# Fitting a minibinder to bacterial dihydrofolate reductase

A phenylalanine sits among leucine and methionine side chains in this site on bacterial dihydrofolate reductase, forming a greasy patch with charged residues nearby. The binder set against it is a 94-residue minibinder with three helices. All structures and outcomes here are computed from models of the interface, not measured.

Target sequence: MSGVGTGKVVVNRAMSLDGFIAGPDHAMGWIAEHLTADVFPEVMAATGAMLVGRGTYEVAKRMSADDTGYDGGPQFVLTHEPPAEPDPTVTFLTCGIEEAVATARAAAGGKDLEVLGADVAAQCLRHGLVDEVLVYVLPVLLGDGVRFSPPGLGRVDLEPIGNTRSGAVTMLRFRVRKQARPAH

Starting binder: GRQRTREFAAELFDGPFEKLIAKNREPLGLTEESIPRLREALRRDLQDFADRYIDEYPEELAGLSAEDTARIIVNDFFKLMSSIFSYLYLPNVQ

Folding the sequences together gives this model.
Amino acid sequence: MSGVGTGKVVVNRAMSLDGFIAGPDHAMGWIAEHLTADVFPEVMAATGAMLVGRGTYEVAKRMSADDTGYDGGPQFVLTHEPPAEPDPTVTFLTCGIEEAVATARAAAGGKDLEVLGADVAAQCLRHGLVDEVLVYVLPVLLGDGVRFSPPGLGRVDLEPIGNTRSGAVTMLRFRVRKQARPAH
Amino acid sequence: GRQRTREFAAELFDGPFEKLIAKNREPLGLTEESIPRLREALRRDLQDFADRYIDEYPEELAGLSAEDTARIIVNDFFKLMSSIFSYLYLPNVQ
Repeated sequence: MSGVGTGKVVVNRAMSLDGFIAGPDHAMGWIAEHLTADVFPEVMAATGAMLVGRGTYEVAKRMSADDTGYDGGPQFVLTHEPPAEPDPTVTFLTCGIEEAVATARAAAGGKDLEVLGADVAAQCLRHGLVDEVLVYVLPVLLGDGVRFSPPGLGRVDLEPIGNTRSGAVTMLRFRVRKQARPAH
Repeated sequence: GRQRTREFAAELFDGPFEKLIAKNREPLGLTEESIPRLREALRRDLQDFADRYIDEYPEELAGLSAEDTARIIVNDFFKLMSSIFSYLYLPNVQ
């Protein structure tokens, strides 16, 4: 029973074959064109909590104002400037990334913590806090855009632990090898 | 029956689809070129989803009209799609 305090910290990304997670203007419509109802059920079932950045929180509010269909646990928003008006659907955190992950992971009820948003995920990667990376490779070459790996991350070694295909999407799962490599 | 349920689901598709597009057009960067492709893909996915739903939940659907069955199926389908968009698009947000 893997549900008791042992869930993983997971970063997932839809990605073009040539390594971009968004187009040059941050366009992401090309992602939706390849998704179907049967592609991602295991991620949704495995998630017990979410840690997001402020920008991701604002986008999520616009996308899902009525109903997201997700009922997978507490949502935590990491921001230095929480909004003046409270939002009872989330918990705002103003602490550092290590404390934020520990808090959100503890709330996941033994299921996985999903880290959403490029900036928060980059912080998690830099601090060695990510256990697994899941990449949904889409059949498109974008040629330019936003890279999966943030600037300045350096080398992070990955161990392949799974691959599957659903329609046009190739799903790759990697375990992250932990490395704490200070910038200076 | 199944065929009548599928027909009602196809009739019920447009409203929820337009709502999904309205909420996600700007965040996803959907275009006049991509929206028709997404519409057609989701129409087919709904039909497949309806068949699986009927097969998997016969007791939950027992006694319902084809139209009421279709309303449940379409509602659950678009809730699932909204969740999928959230789970897969939001990780990529800057």

That phenylalanine is the target's Phe40, met by Ile84 and Leu88 of binder helix 3. Helix 2 runs past the target's Glu33 and Thr36, while helix 1 reaches Arg62 and Met63. Each candidate is compared with the baseline, the best design up to that point.

## Helix 3 and the target's methionines

What happens when S82N and Y89R are made together? In binder helix 3, Ser82 grazes the target's Asp67, and Tyr89 rests against Met28 and Met63.

Result: Predicted binding is about the same, so the baseline stays. Asn82 has no steady partner, while Arg89 keeps Met63 and trades Met28 for a salt bridge to Asp67. Contacts come and go elsewhere too, and may cancel out.

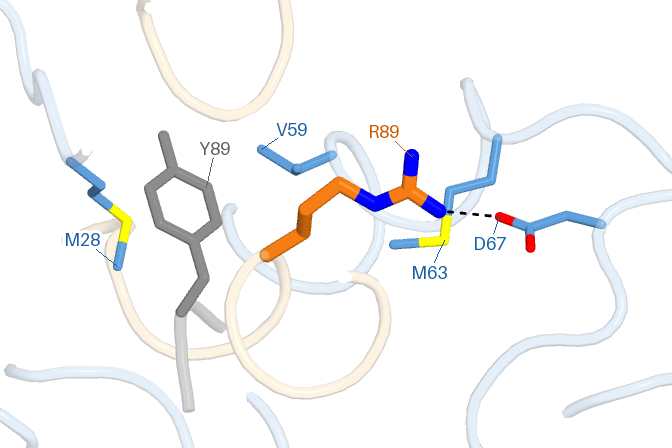
Y89R, with the old side chain in gray, the new in orange, and target residues Met28, Val59, Met63 and Asp67 in blue. The close-ups each come from a single predicted structure, whose polar contacts are dashed; the text follows the consensus of the predictions, so the two can differ.

What about Y89F, which removes only the hydroxyl from the ring touching those methionines?

Result: The model finds binding about as likely, and Tyr89 remains. Phe89 keeps the target's Met28 and meets Ile31 and Ala32 instead of Met63, apparently an even exchange of nonpolar surfaces.

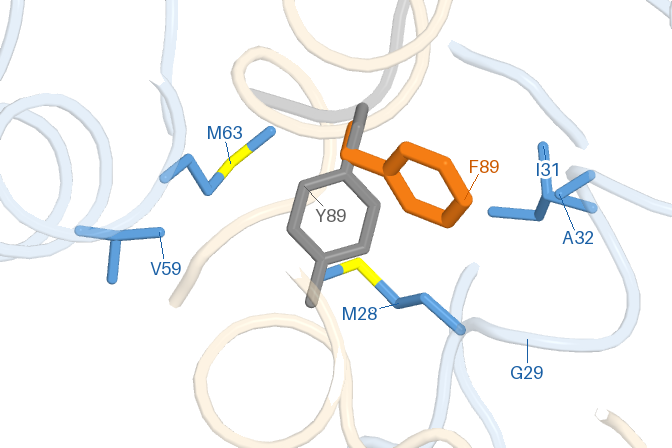
Y89F among the target's Met28, Ile31, Ala32 and Met63.

## Helices 1 and 2, near the target's Met63 and Glu33

How do L38I and A41N fare as a pair? In binder helix 2, Leu38 only brushes the target's Ala32, and Ala41 has no lasting contact.

Result: Predicted binding is improved, and this becomes the baseline. Ile38 lies against the target's Ala32 and Glu33. Asn41 touches Glu33 and His34 and hydrogen-bonds to the backbone of Glu33 and Leu35. Helix 2 probably sits more snugly, though neither mutation can be credited alone.

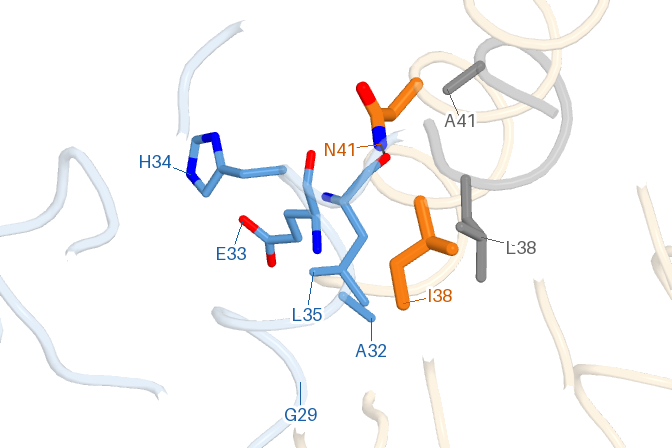
L38I and A41N beside the target's Ala32, Glu33, His34 and Leu35.

Does reversing a charge with K23D matter? Lys23, in binder helix 1, skims the target's Met63, Ser64 and Asp67.

Result: There is no clear predicted change, and Lys23 stays. Asp23 is similarly loose against the target's Arg62, Met63 and Ser64, perhaps too loose for its charge to count.

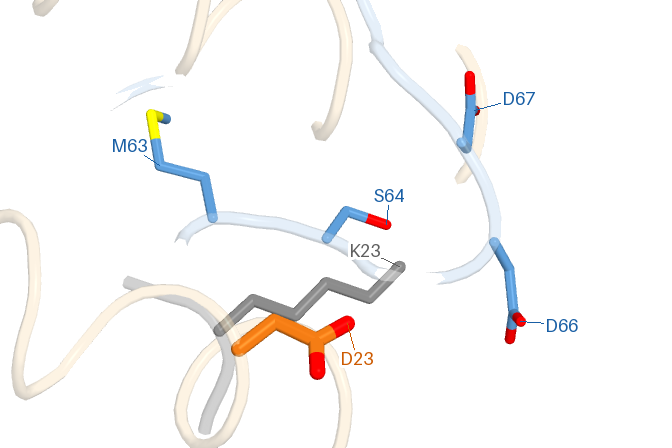
K23D near the target's Met63, Ser64, Asp66 and Asp67.

What does an aromatic ring do in helix 2? N41Y replaces the binder asparagine bonded to the target's backbone at Glu33 and Leu35.

Result: The predicted loss is large, and the mutation is dropped. Tyr41 touches the target from Glu33 through Thr36 and hydrogen-bonds to the His34 backbone. These contacts don't explain the loss, but the ring may be too bulky for the helix to settle comfortably.

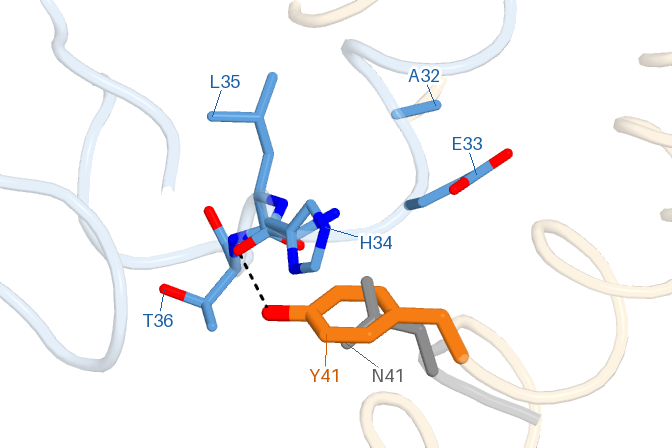
N41Y alongside target residues Ala32 through Thr36.

And N41V, which swaps the same backbone-bonding amide for a small nonpolar branch?

Result: Predicted binding holds level, and the baseline keeps Asn41. Val41 makes only glancing contact with the target's Glu33, Leu35 and Thr36. The asparagine's hydrogen bonds therefore look dispensable, and size may matter more than polarity here.

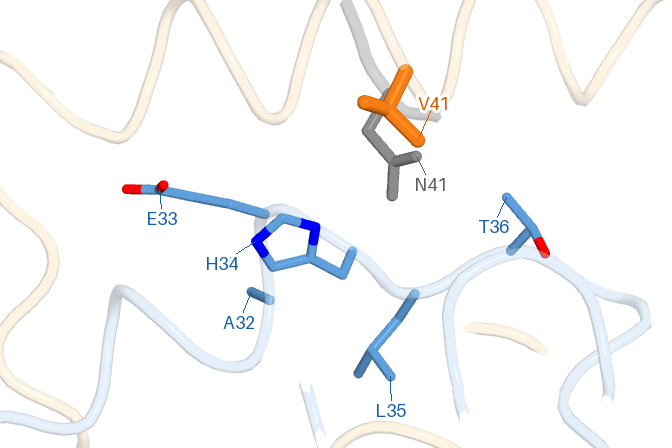
N41V alongside target residues Ala32 through Thr36.

## The edges of the interface

How does the model respond to F49V? This shrinks binder Phe49, a helix 2 residue leaning on the target's Ala37.

Result: Binding is about as likely by the model, so Phe49 is retained. Val49 hardly reaches Ala37, suggesting that the ring's contact adds little.

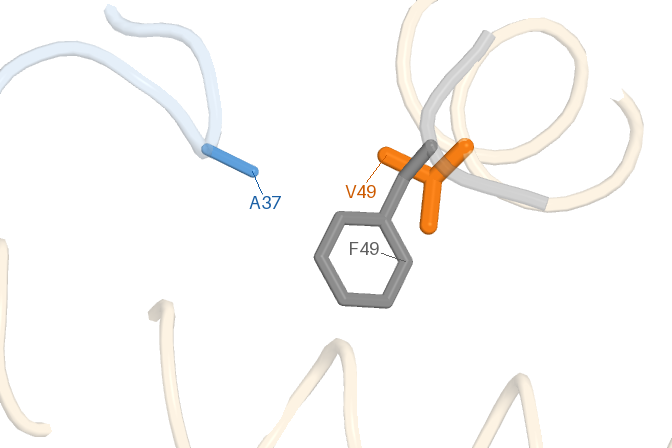
F49V next to the target's Ala37.

What if Q94N shortens the side chain at the binder's tip, where Gln94 touches the target's His26?

Result: Predicted binding is essentially unchanged, and the baseline stands. Asn94 still reaches His26, so either amide seems to serve.

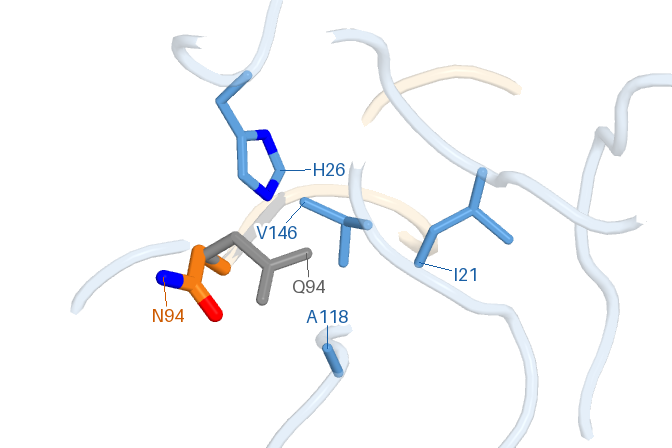
Q94N with the target's Ile21, His26, Ala118 and Val146.

What comes of removing a charge with R52L? Arg52, in binder helix 2, sits at the fringe of the target's Ala37 and Asp38.

Result: Neither gain nor loss is predicted, and Arg52 stays. Leu52 has no consistent contact, but the arginine had no firm salt bridge to give up, which may explain the tie.

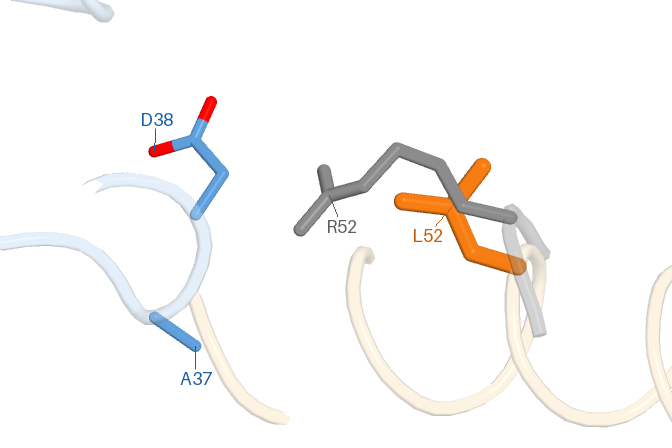
R52L near the target's Ala37 and Asp38.

## Around the target's Glu33 and Arg62

How do K23N and R37F work together? Binder Lys23 lightly touches the target's Met63, Ser64 and Asp67, while Arg37 in helix 2 lies against Glu33 and forms a salt bridge with it.

Result: The candidate ties in predicted binding and is not carried forward. Asn23 hydrogen-bonds to Ser64, and Phe37 stays against Glu33 without the charge pairing. Either that bridge is worth little or the new contacts offset it.

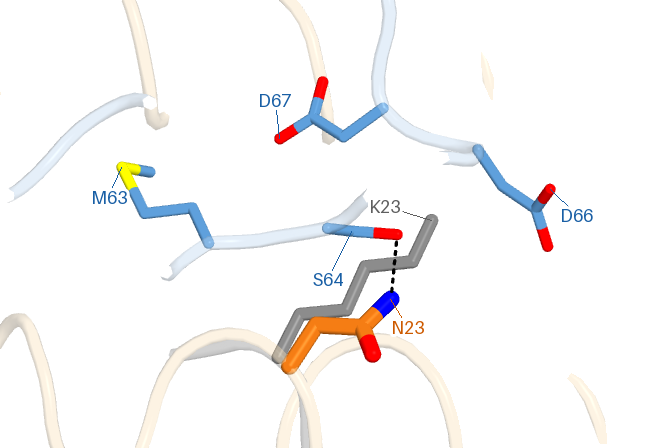
K23N near the target's Met63, Ser64, Asp66 and Asp67.

What does S34N do? Ser34, in binder helix 2, makes only faint contact with the target's Gly29 and Glu33.

Result: This candidate is more likely to bind, by the model, and takes over as baseline. Asn34 rests on Gly29 and hydrogen-bonds to Glu33. Its longer side chain probably brings a hydrogen-bond donor within reach of the glutamate.

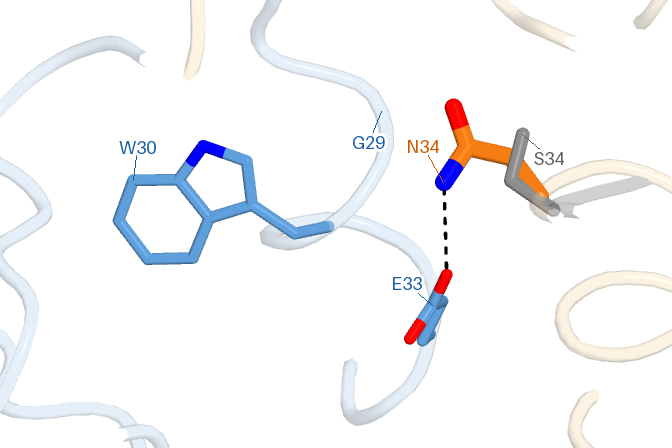
S34N facing the target's Gly29, Trp30 and Glu33.

What follows from combining N34D and D45K in helix 2? Binder Asn34 bonds to the target's Glu33, while Asp45 touches Thr36 and hydrogen-bonds to the Ala37 backbone.

Result: Predicted binding is sharply reduced, and both mutations are discarded. Asp34 and Lys45 still touch the target's Gly29 and Thr36, respectively, but their hydrogen bonds vanish, and binder Asn41 and Phe49 lose contacts. Aspartate may repel Glu33, and lysine cannot accept a bond from a backbone NH. Either mutation, or both, could be responsible.

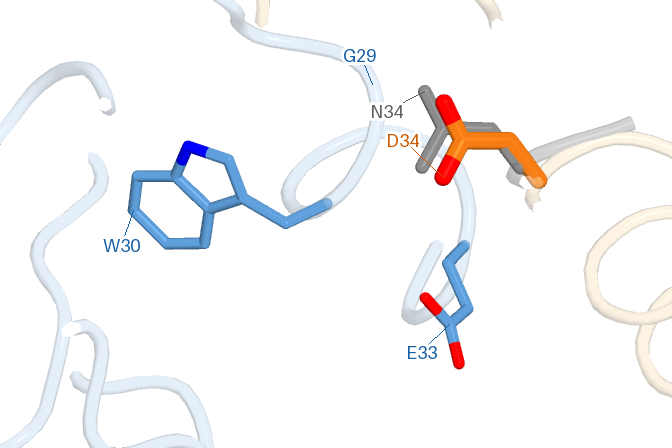
N34D facing the target's Gly29, Trp30 and Glu33.

What is the effect of E26P? In binder helix 1, Glu26 forms a salt bridge with the target's Arg62.

Result: The model sees little difference in binding, so Glu26 remains. Pro26 has no stable target contact, which suggests that the bridge contributes little, as is common for charge pairs exposed to water.

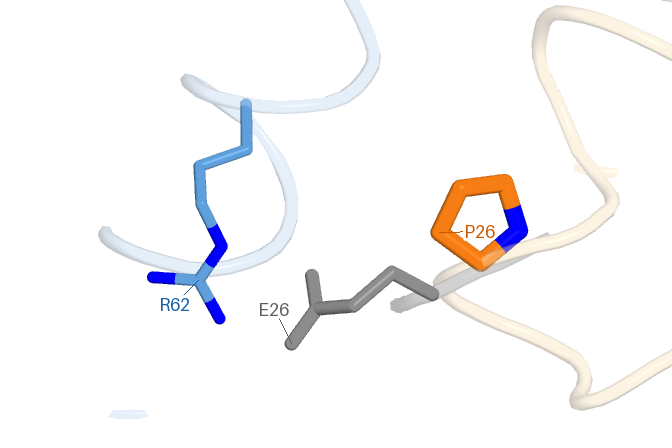
E26P near the target's Arg62.

## Helix 3 and the loop after helix 1

How does P91I play out? Pro91, late in binder helix 3, nestles against the target's Asn12, Arg13 and Leu116, and its backbone hydrogen-bonds to Arg13 and Gly117.

Result: A large predicted gain makes this the new baseline. Ile91 keeps Asn12 and Arg13, including the hydrogen bond, and leaves Leu116 and Gly117 while reaching Phe40. Its branched hydrocarbon probably fills the space beside that ring better. Removing proline may also relax the helix, since binder Met81 and Ile84 gain contacts while Tyr89 and Leu90 shed some.

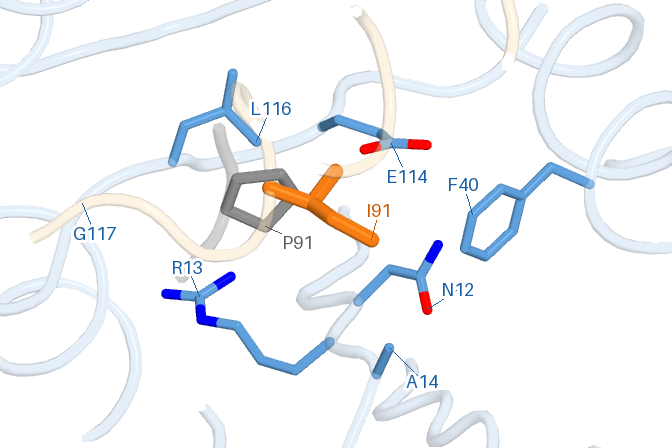
P91I among the target's Asn12, Arg13, Phe40, Leu116 and Gly117.

What does L30R do in the loop after helix 1? Binder Leu30 just grazes the target's Gly29 and Ala32.

Result: Binding is far less likely, by the model, and Leu30 is kept. Arg30 finds no steady partner, binder Pro27 leaves the target's Met63, and binder Leu28 loses its hold on Met28, although other contacts form. Leucine may support the loop's shape in a way that a long, charged side chain cannot.

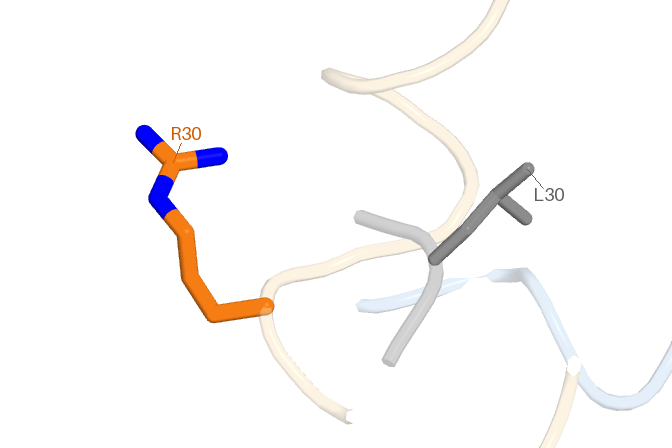
L30R, with the old binder laid onto the new pose and no target residue near enough to draw.

What about R43L with Y89L? Binder Arg43, in helix 2, has no regular target contact, while Tyr89 now touches the target's Val59 and Met63 and hydrogen-bonds to the Val59 backbone.

Result: Predicted binding is about the same, and neither mutation is adopted. Leu43 also stays clear of the target, and Leu89 keeps Val59 and Met63 without the hydrogen bond. Nonpolar contact seems sufficient there.

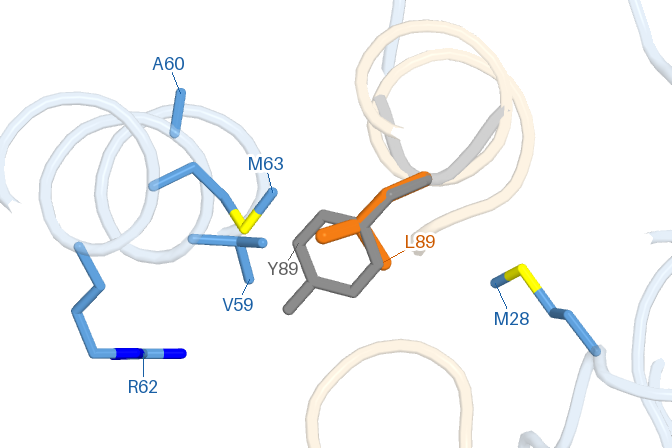
Y89L with the target's Met28, Val59, Ala60, Arg62 and Met63.

## The whole interface

The best design carries S34N, L38I, A41N and P91I. Its predicted binding is greatly improved over the start, and its interface is modelled with confidence.

Final binder: GRQRTREFAAELFDGPFEKLIAKNREPLGLTEENIPRIRENLRRDLQDFADRYIDEYPEELAGLSAEDTARIIVNDFFKLMSSIFSYLYLINVQ

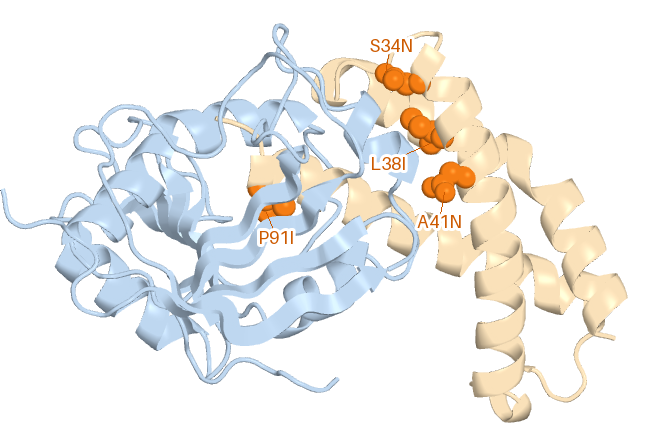
The final complex, with the target in pale blue, the binder in pale orange and the mutated side chains as orange spheres.

The predictions favor a hydrophobic face on binder helix 3 around the target's Phe40, with isoleucine rather than proline at position 91. Binder Ile84, Tyr87 and Leu88 share that patch, though no candidate varies them. Along helix 2, the model prefers a neutral hydrogen-bond donor at 34 for the target's Glu33, and isoleucine at 38 paired with a compact residue such as asparagine or valine at 41.

Binder positions 23, 26, 49, 52, 89 and 94 tolerate the substitutions tried. The changes to avoid, by these predictions, are a bulky ring at 41, arginine in place of the loop's Leu30, and the combination of an acid at 34 with lysine at 45.